User: The target is the resolvase/invertase-type recombinase catalytic domain-containing protein from Pseudomonadota.

Target sequence: MNGQRMGLRSGQHLEPNAERQLDSVTLDRTFTDKASGKDAKRPQLDALLSFVRSGDTVVVHSMDRLARNLDDLRHIVRSLTQRGVRIEFAKECLTFTG

Starting minibinder: MKKFKYFRFRKTIKRGNVKFSLDEPFNVREKYVDLFKRLVSKFSKRLSEIEKSSDSPEEFMDRVMKALFKWFKRDGKLLFDEAAYDEYKVEEL

This is the structural model for those sequences.
Amino acid sequence: MNGQRMGLRSGQHLEPNAERQLDSVTLDRTFTDKASGKDAKRPQLDALLSFVRSGDTVVVHSMDRLARNLDDLRHIVRSLTQRGVRIEFAKECLTFTG
Amino acid sequence: MKKFKYFRFRKTIKRGNVKFSLDEPFNVREKYVDLFKRLVSKFSKRLSEIEKSSDSPEEFMDRVMKALFKWFKRDGKLLFDEAAYDEYKVEEL
């Protein structure tokens, strides 16, 4: 039985296409963070990371939307795959499973 | 009128229970096809090397993520900017 597909949308107010993220992707639930500046908190990312379970899939528009730097990106992706959560990046057409 | 050629880059590599898959189409301006082919070939070889030489699934994941970061931020940026933001790739009619 397949798990749920969770979308993470995020964008800064200066990005014109933030609200169009994942419009063509079939999702069971969507978490959306709206950032208004630097160092913006990401409560919906935190909620998503707490919500997902083994067998679920997280879909993000792009790597840029998930993390600001390589270290953060690696930590998030590693955490998800170690928990048996699949992660997909729609723009880059990438998938990681663990 | 600018001319484009279609390419599809597919790659799957794994180590232990960790698997990474890439399957991306590109519209490449004809004048950049040779550059595109060289950059993709280098990236594909790098991914294959990571698959062969990683000692653990954890190391594999870390090295793949680093290579992807370089690919999308530095080494492949020209190709992705041309392919992703070219006016012919806008999904509106």

Expert: All structures and binding effects here are computational predictions, not experimental measurements.

User: The binder's F20 rests against the target's L94 and F96. Is F20K predicted to help or harm binding?

Expert: It is predicted to harm it. The mutant has no reliable bound model, so its contacts are unknown. A charge probably suits this hydrophobic patch poorly.

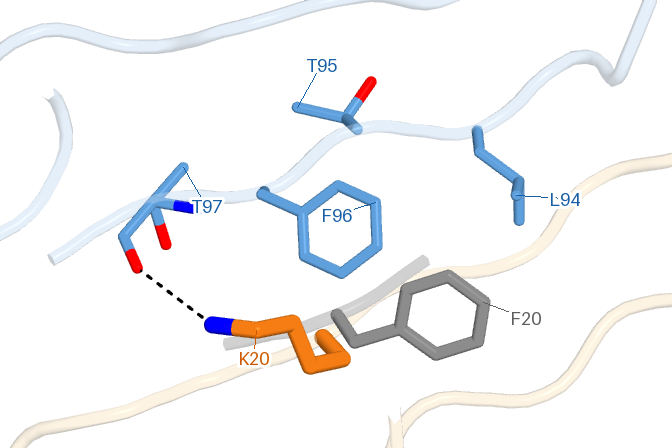
F20K near the target's L94, T95, F96 and T97, with the old side chain gray, the new one orange and target residues blue. Throughout, dashed lines are the polar contacts of just the one model drawn; the text goes by what most predictions agree on, which may be fewer bonds.

User: The binder's E24 lies against the target's E92. Assume E24K is introduced. Is binding predicted to drop?

Expert: No, it's predicted to rise sharply, and this becomes the working design. K24 touches the target's E92 and C93 and hydrogen-bonds to its K91 backbone. The binder's D62 also gains a backbone hydrogen bond with the target's R74. Replacing an acid beside another acid likely relieves repulsion.

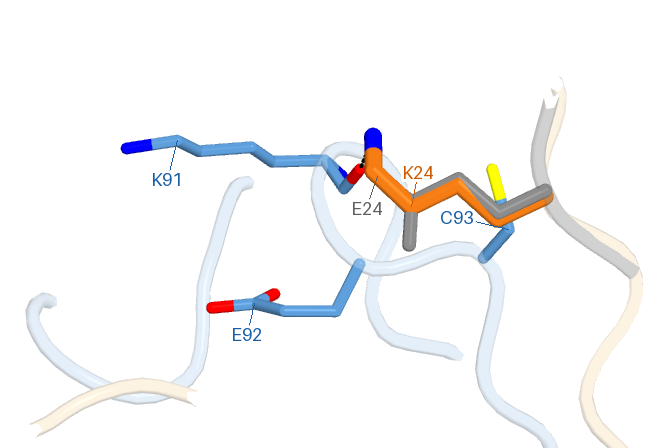
E24K beside the target's K91, E92 and C93.

User: The binder's F20 and V64 both touch the target's F96, and F20 also meets L94. Is predicted binding enhanced by F20Y with V64L?

Expert: No, greatly diminished. Y20 keeps only L94, L64 has no lasting contact, and the binder's M61 loses the target's T81. The added bulk may spoil the fit around F96, though either edit could be responsible.

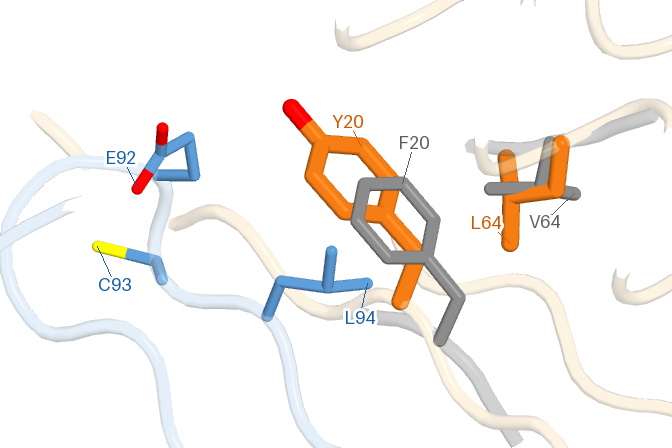
F20Y and V64L with the target's E92, C93 and L94, the old binder overlaid on the new pose.

User: The binder's D23 pairs backbone to backbone with the target's C93. Does D23V help or harm in the predictions?

Expert: It harms. V23 keeps the pairing, and the binder's L22 gains C93, but its K24 loses the target's E92. These small shifts don't clearly explain the decline.

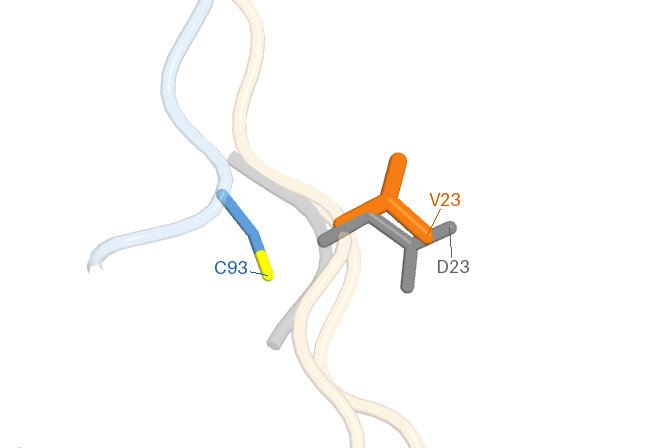
D23V beside the target's C93.

User: The binder's K66 touches the target's L70, while its F72 meets M63, E92 and L94. With K66R and F72I, is binding predicted to drop?

Expert: No, it's predicted to stay level, so the working design stands. R66 keeps L70 but nears the target's similarly charged R74, and I72 loses L94. The binder's D62 trades its backbone bond with R74 for a salt bridge, while its K73 loses one with the target's D64. Gains and losses may cancel.

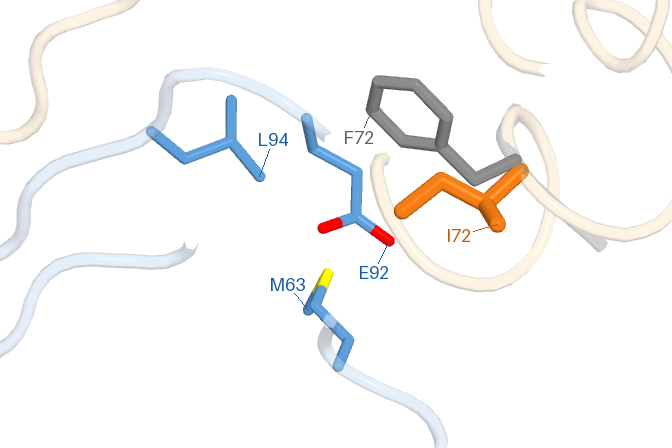
F72I with the target's M63, E92 and L94.

User: The binder's L22 touches the target's L94, and its K73 forms that bridge with D64. Do L22W and K73R enhance predicted binding?

Expert: No, it is essentially unaltered. W22 keeps L94 and hydrogen-bonds to the target's E92 backbone, while the binder's K24 loses E92. R73 only grazes the target's D64 and R68. Position 22 seems to have room for a large hydrophobic ring.

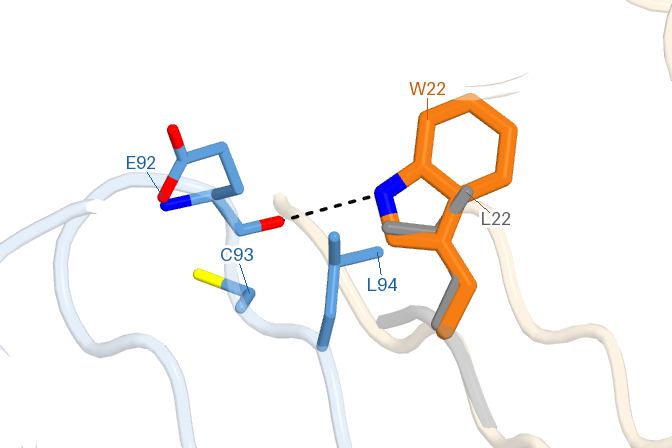
L22W with the target's E92, C93 and L94.

User: Tell me plainly what is predicted for L22D, which replaces that same leucine against the target's L94.

Expert: It harms binding badly. D22 holds no stable contact and the binder's K24 loses the target's C93, although its F69 picks up the target's L73. A short, charged side chain probably cannot cover L94.

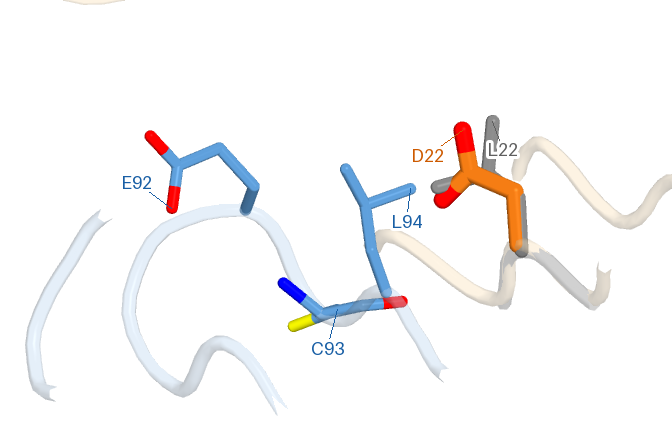
L22D near the target's E92, C93 and L94.

User: The binder's M65 sits against the target's L73, R74, V77 and F96, and its F72 against M63, E92 and L94. Assume M65W and F72H. Is binding predicted to drop?

Expert: Yes, steeply. W65 adds the target's M63 and F89, while H72 loses L94 and hydrogen-bonds to the target's D64. The binder's M61 loses V77 and T81, and its K24 loses E92. Tryptophan may crowd its neighbors, or histidine may be too polar; this mutant cannot separate the two.

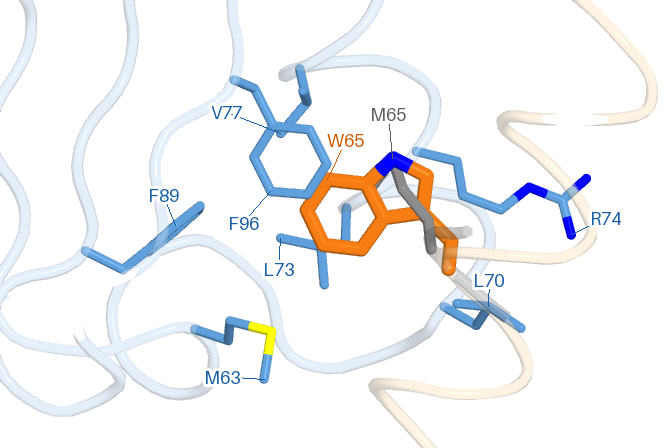
M65W among the target's M63, L70, L73, R74, V77, F89 and F96.

User: The binder's M61 touches the target's V77, T81 and F96, next to M65 on L73, R74, V77 and F96. Is predicted binding enhanced by M61L with M65L?

Expert: Yes, enhanced, and both join E24K in the working design. L61 exchanges T81 for the target's R78, L65 keeps the same partners, and the binder's K73 loses its salt bridge. Leucine, less flexible than methionine, may fill this hydrophobic surface at a lower cost in motion, but neither edit can be credited alone.

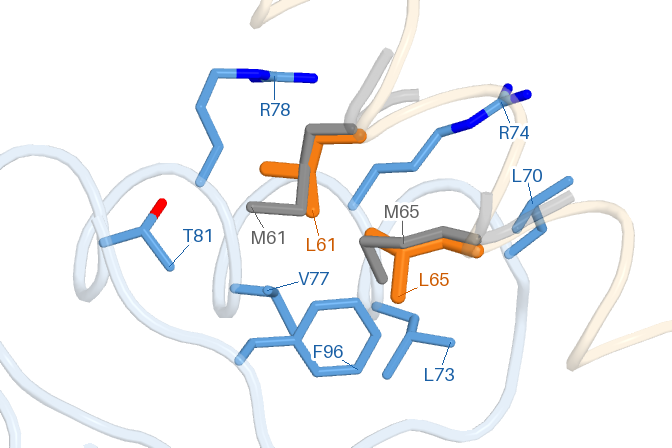
M61L and M65L with the target's L70, L73, R74, V77, R78, T81 and F96.

User: The binder's L61 now meets the target's V77, R78 and F96. Its D62 touches R74, with a backbone hydrogen bond, and forms a salt bridge with R78. Are L61Q and D62S predicted to help or harm?

Expert: Neither, really. Q61 keeps V77 and F96 and hydrogen-bonds to the target's T81, while S62 adds a hydrogen bond to R74. These may offset the lost contacts with R78.

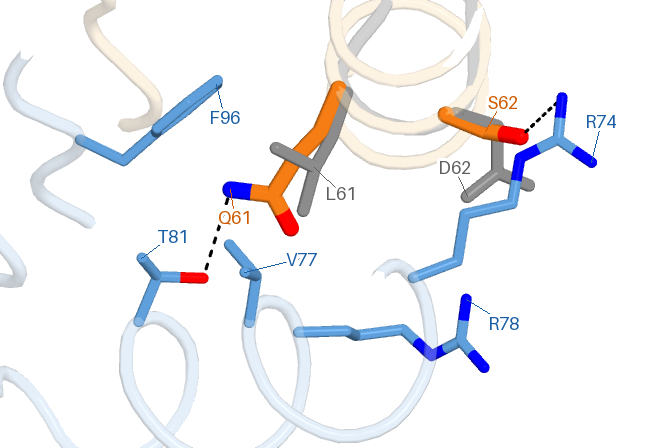
L61Q and D62S with the target's R74, V77, R78, T81 and F96.

User: The binder's K11, in its first strand, has no lasting target contact. Is binding predicted to drop with K11I?

Expert: No, it's predicted to stay level. I11 also stays clear of the target, which likely explains the indifference.

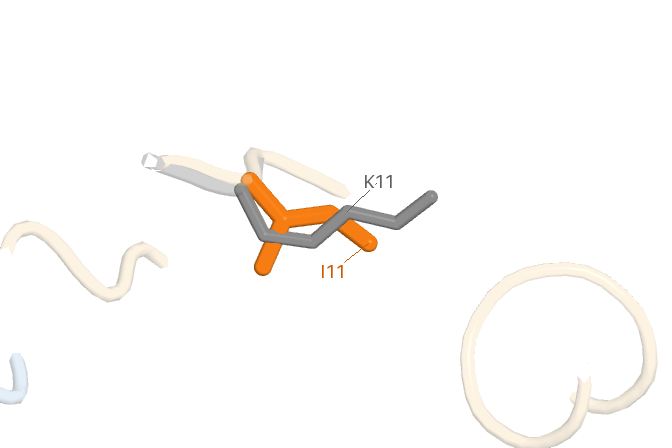
K11I, with no target residue close enough to draw.

User: The binder's I13 is also off the interface. Does I13V enhance predicted binding?

Expert: No, it is essentially unaltered. V13 makes no stable contact either, and both branched residues suit a strand.

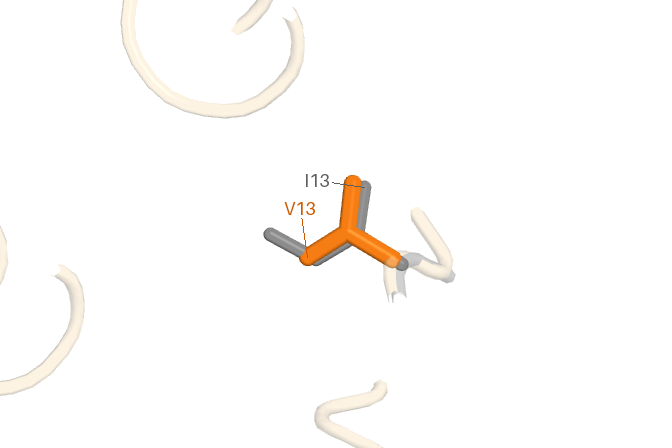
I13V, with no target residue near enough to show.

User: The binder's R15, in the same strand, has no regular target partner. Is R15P expected to help or harm?

Expert: It is expected to harm, and severely. P15 makes no lasting contact, and the binder's N17 loses the target's G98. Proline lacks a backbone NH and may distort the turn leading into the strand that binds.

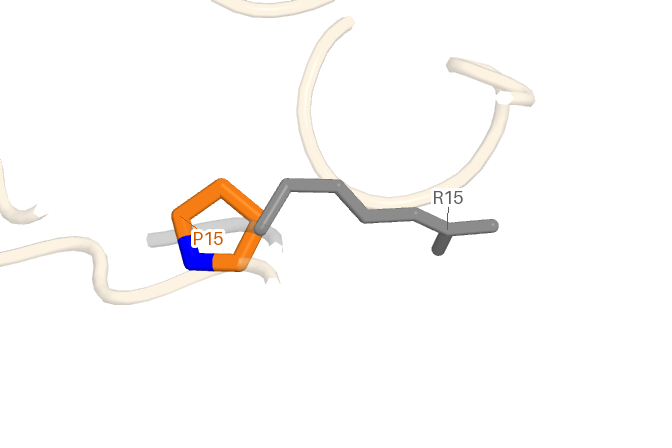
R15P, with no target residue within drawing range.

User: The binder's K19 pairs with the backbone of the target's T97, and its F80 touches E92. Assume K19E and F80M. Is binding predicted to drop?

Expert: No, it should stay level. E19 keeps the pairing, and M80 shifts to the target's K91. A bond between backbones plausibly tolerates a reversed side-chain charge.

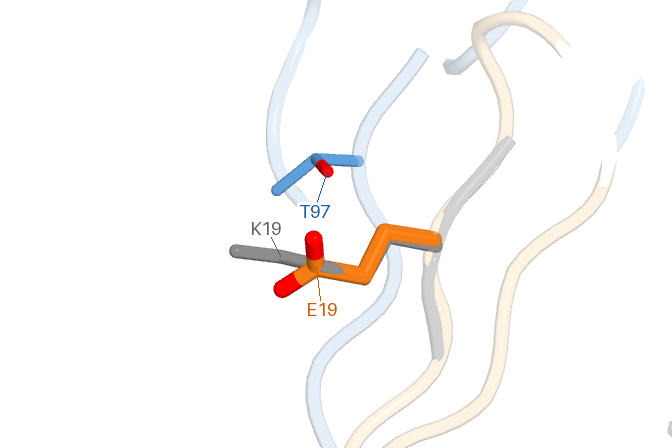
K19E beside the target's T97.

User: The binder's L22 covers the target's L94, and its L61 meets V77, R78 and F96. Do L22E and L61M enhance predicted binding?

Expert: No, it is greatly diminished, and no dependable pose emerges. Methionine at 61 was compatible with earlier designs and L22D alone fared badly, so the charge at 22 is the likelier cause.

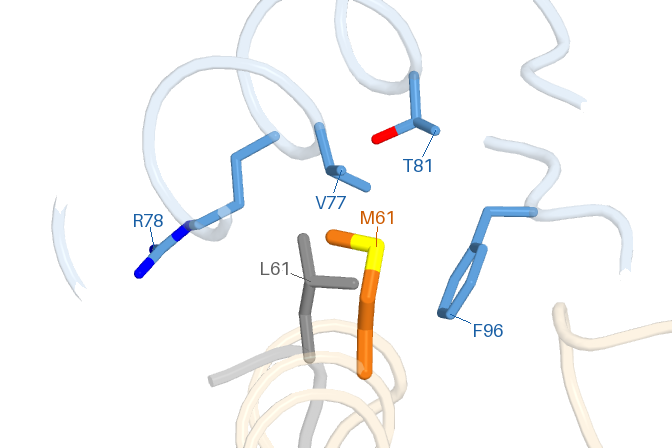
L61M with the target's V77, R78, T81 and F96.

User: What about a positive charge in place of the binder's L22 on the target's L94? Is L22K predicted to help or harm?

Expert: To harm, by a wide margin. Again the model cannot place the binder with confidence. Charge of either sign seems unwelcome here.

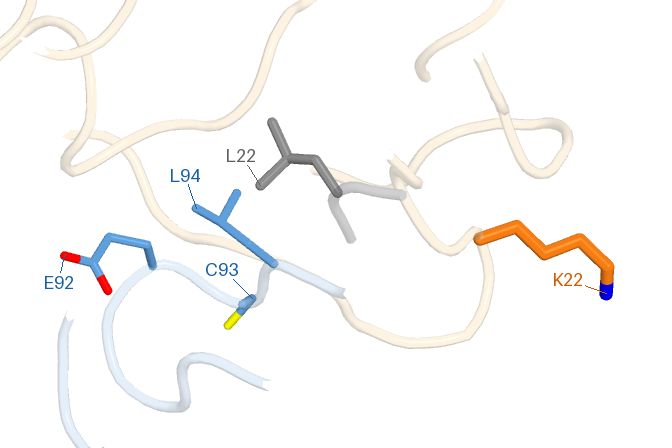
L22K laid onto the earlier design's pose, with the target's E92, C93 and L94.

User: The binder's F20 touches the target's L94 and F96, and its P25 just brushes C93. With F20I and P25E, is binding predicted to drop?

Expert: No, it's predicted to hold. I20 keeps only F96, and E25 has no stable contact. The binder's V64 loses F96 and its F72 loses L94, yet a smaller hydrophobe at 20 apparently suffices.

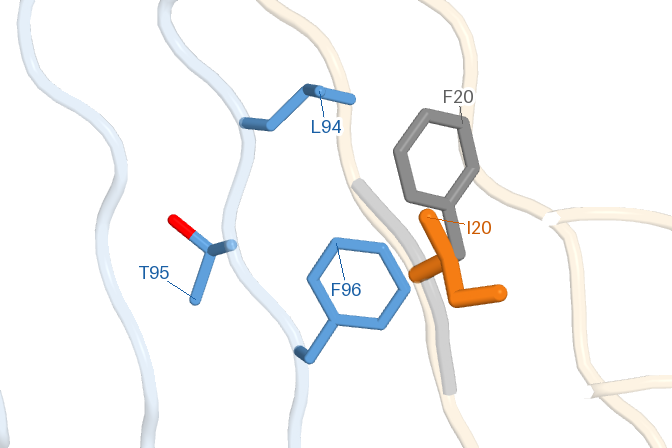
F20I with the target's L94, T95 and F96.

User: The binder's F20 and L22 share the target's L94, with F20 also on F96. Is predicted binding enhanced by F20I with L22M?

Expert: No, essentially unaltered. I20 touches F96 and M22 touches L94, while the binder's V64 and F72 lose the same contacts as before. Keeping both positions hydrophobic probably preserves enough cover.

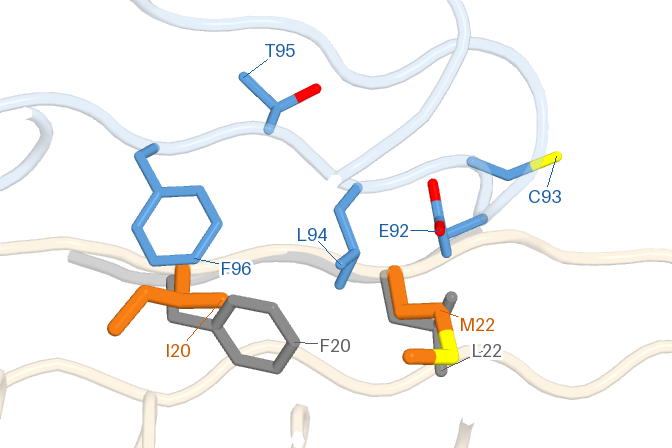
F20I and L22M with the target's E92, C93, L94, T95 and F96.

User: Which design is best overall, and what does this target want?

Expert: The working design with E24K, M61L and M65L is best, with a confidently modelled interface and far better predicted binding than the start.

Final sequence: MKKFKYFRFRKTIKRGNVKFSLDKPFNVREKYVDLFKRLVSKFSKRLSEIEKSSDSPEEFLDRVLKALFKWFKRDGKLLFDEAAYDEYKVEEL

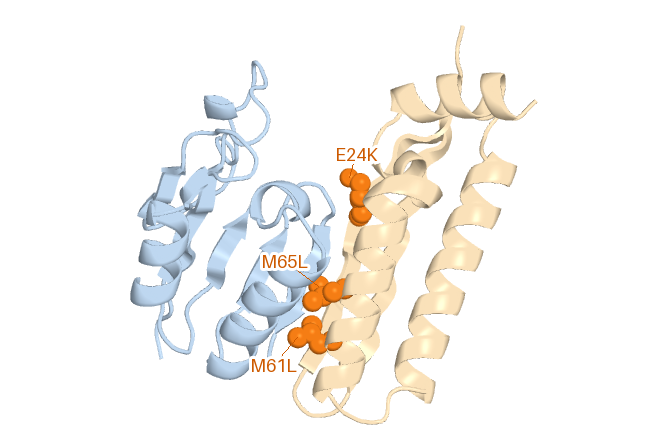
The final complex, with the target pale blue, the binder pale orange and side chains that differ from the start as orange spheres.

The predictions favor a binder strand whose positions 19, 21 and 23 pair with the backbone of the target's T97, T95 and C93. Binder positions 20 and 22 want hydrophobic side chains over the target's L94 and F96, and 24 prefers lysine to glutamate beside the target's E92.

On the binder's helix, the predictions favor leucines at 61 and 65 together against the target's V77 and F96, with a polar residue at 62 toward R74. The binder's V64, L68, F69 and F72 extend the hydrophobic face across the target's F96, L94, M63 and L70.

They disfavor charge at binder positions 20 and 22, proline at 15, valine at 23, and the pairs F20Y with V64L and M65W with F72H.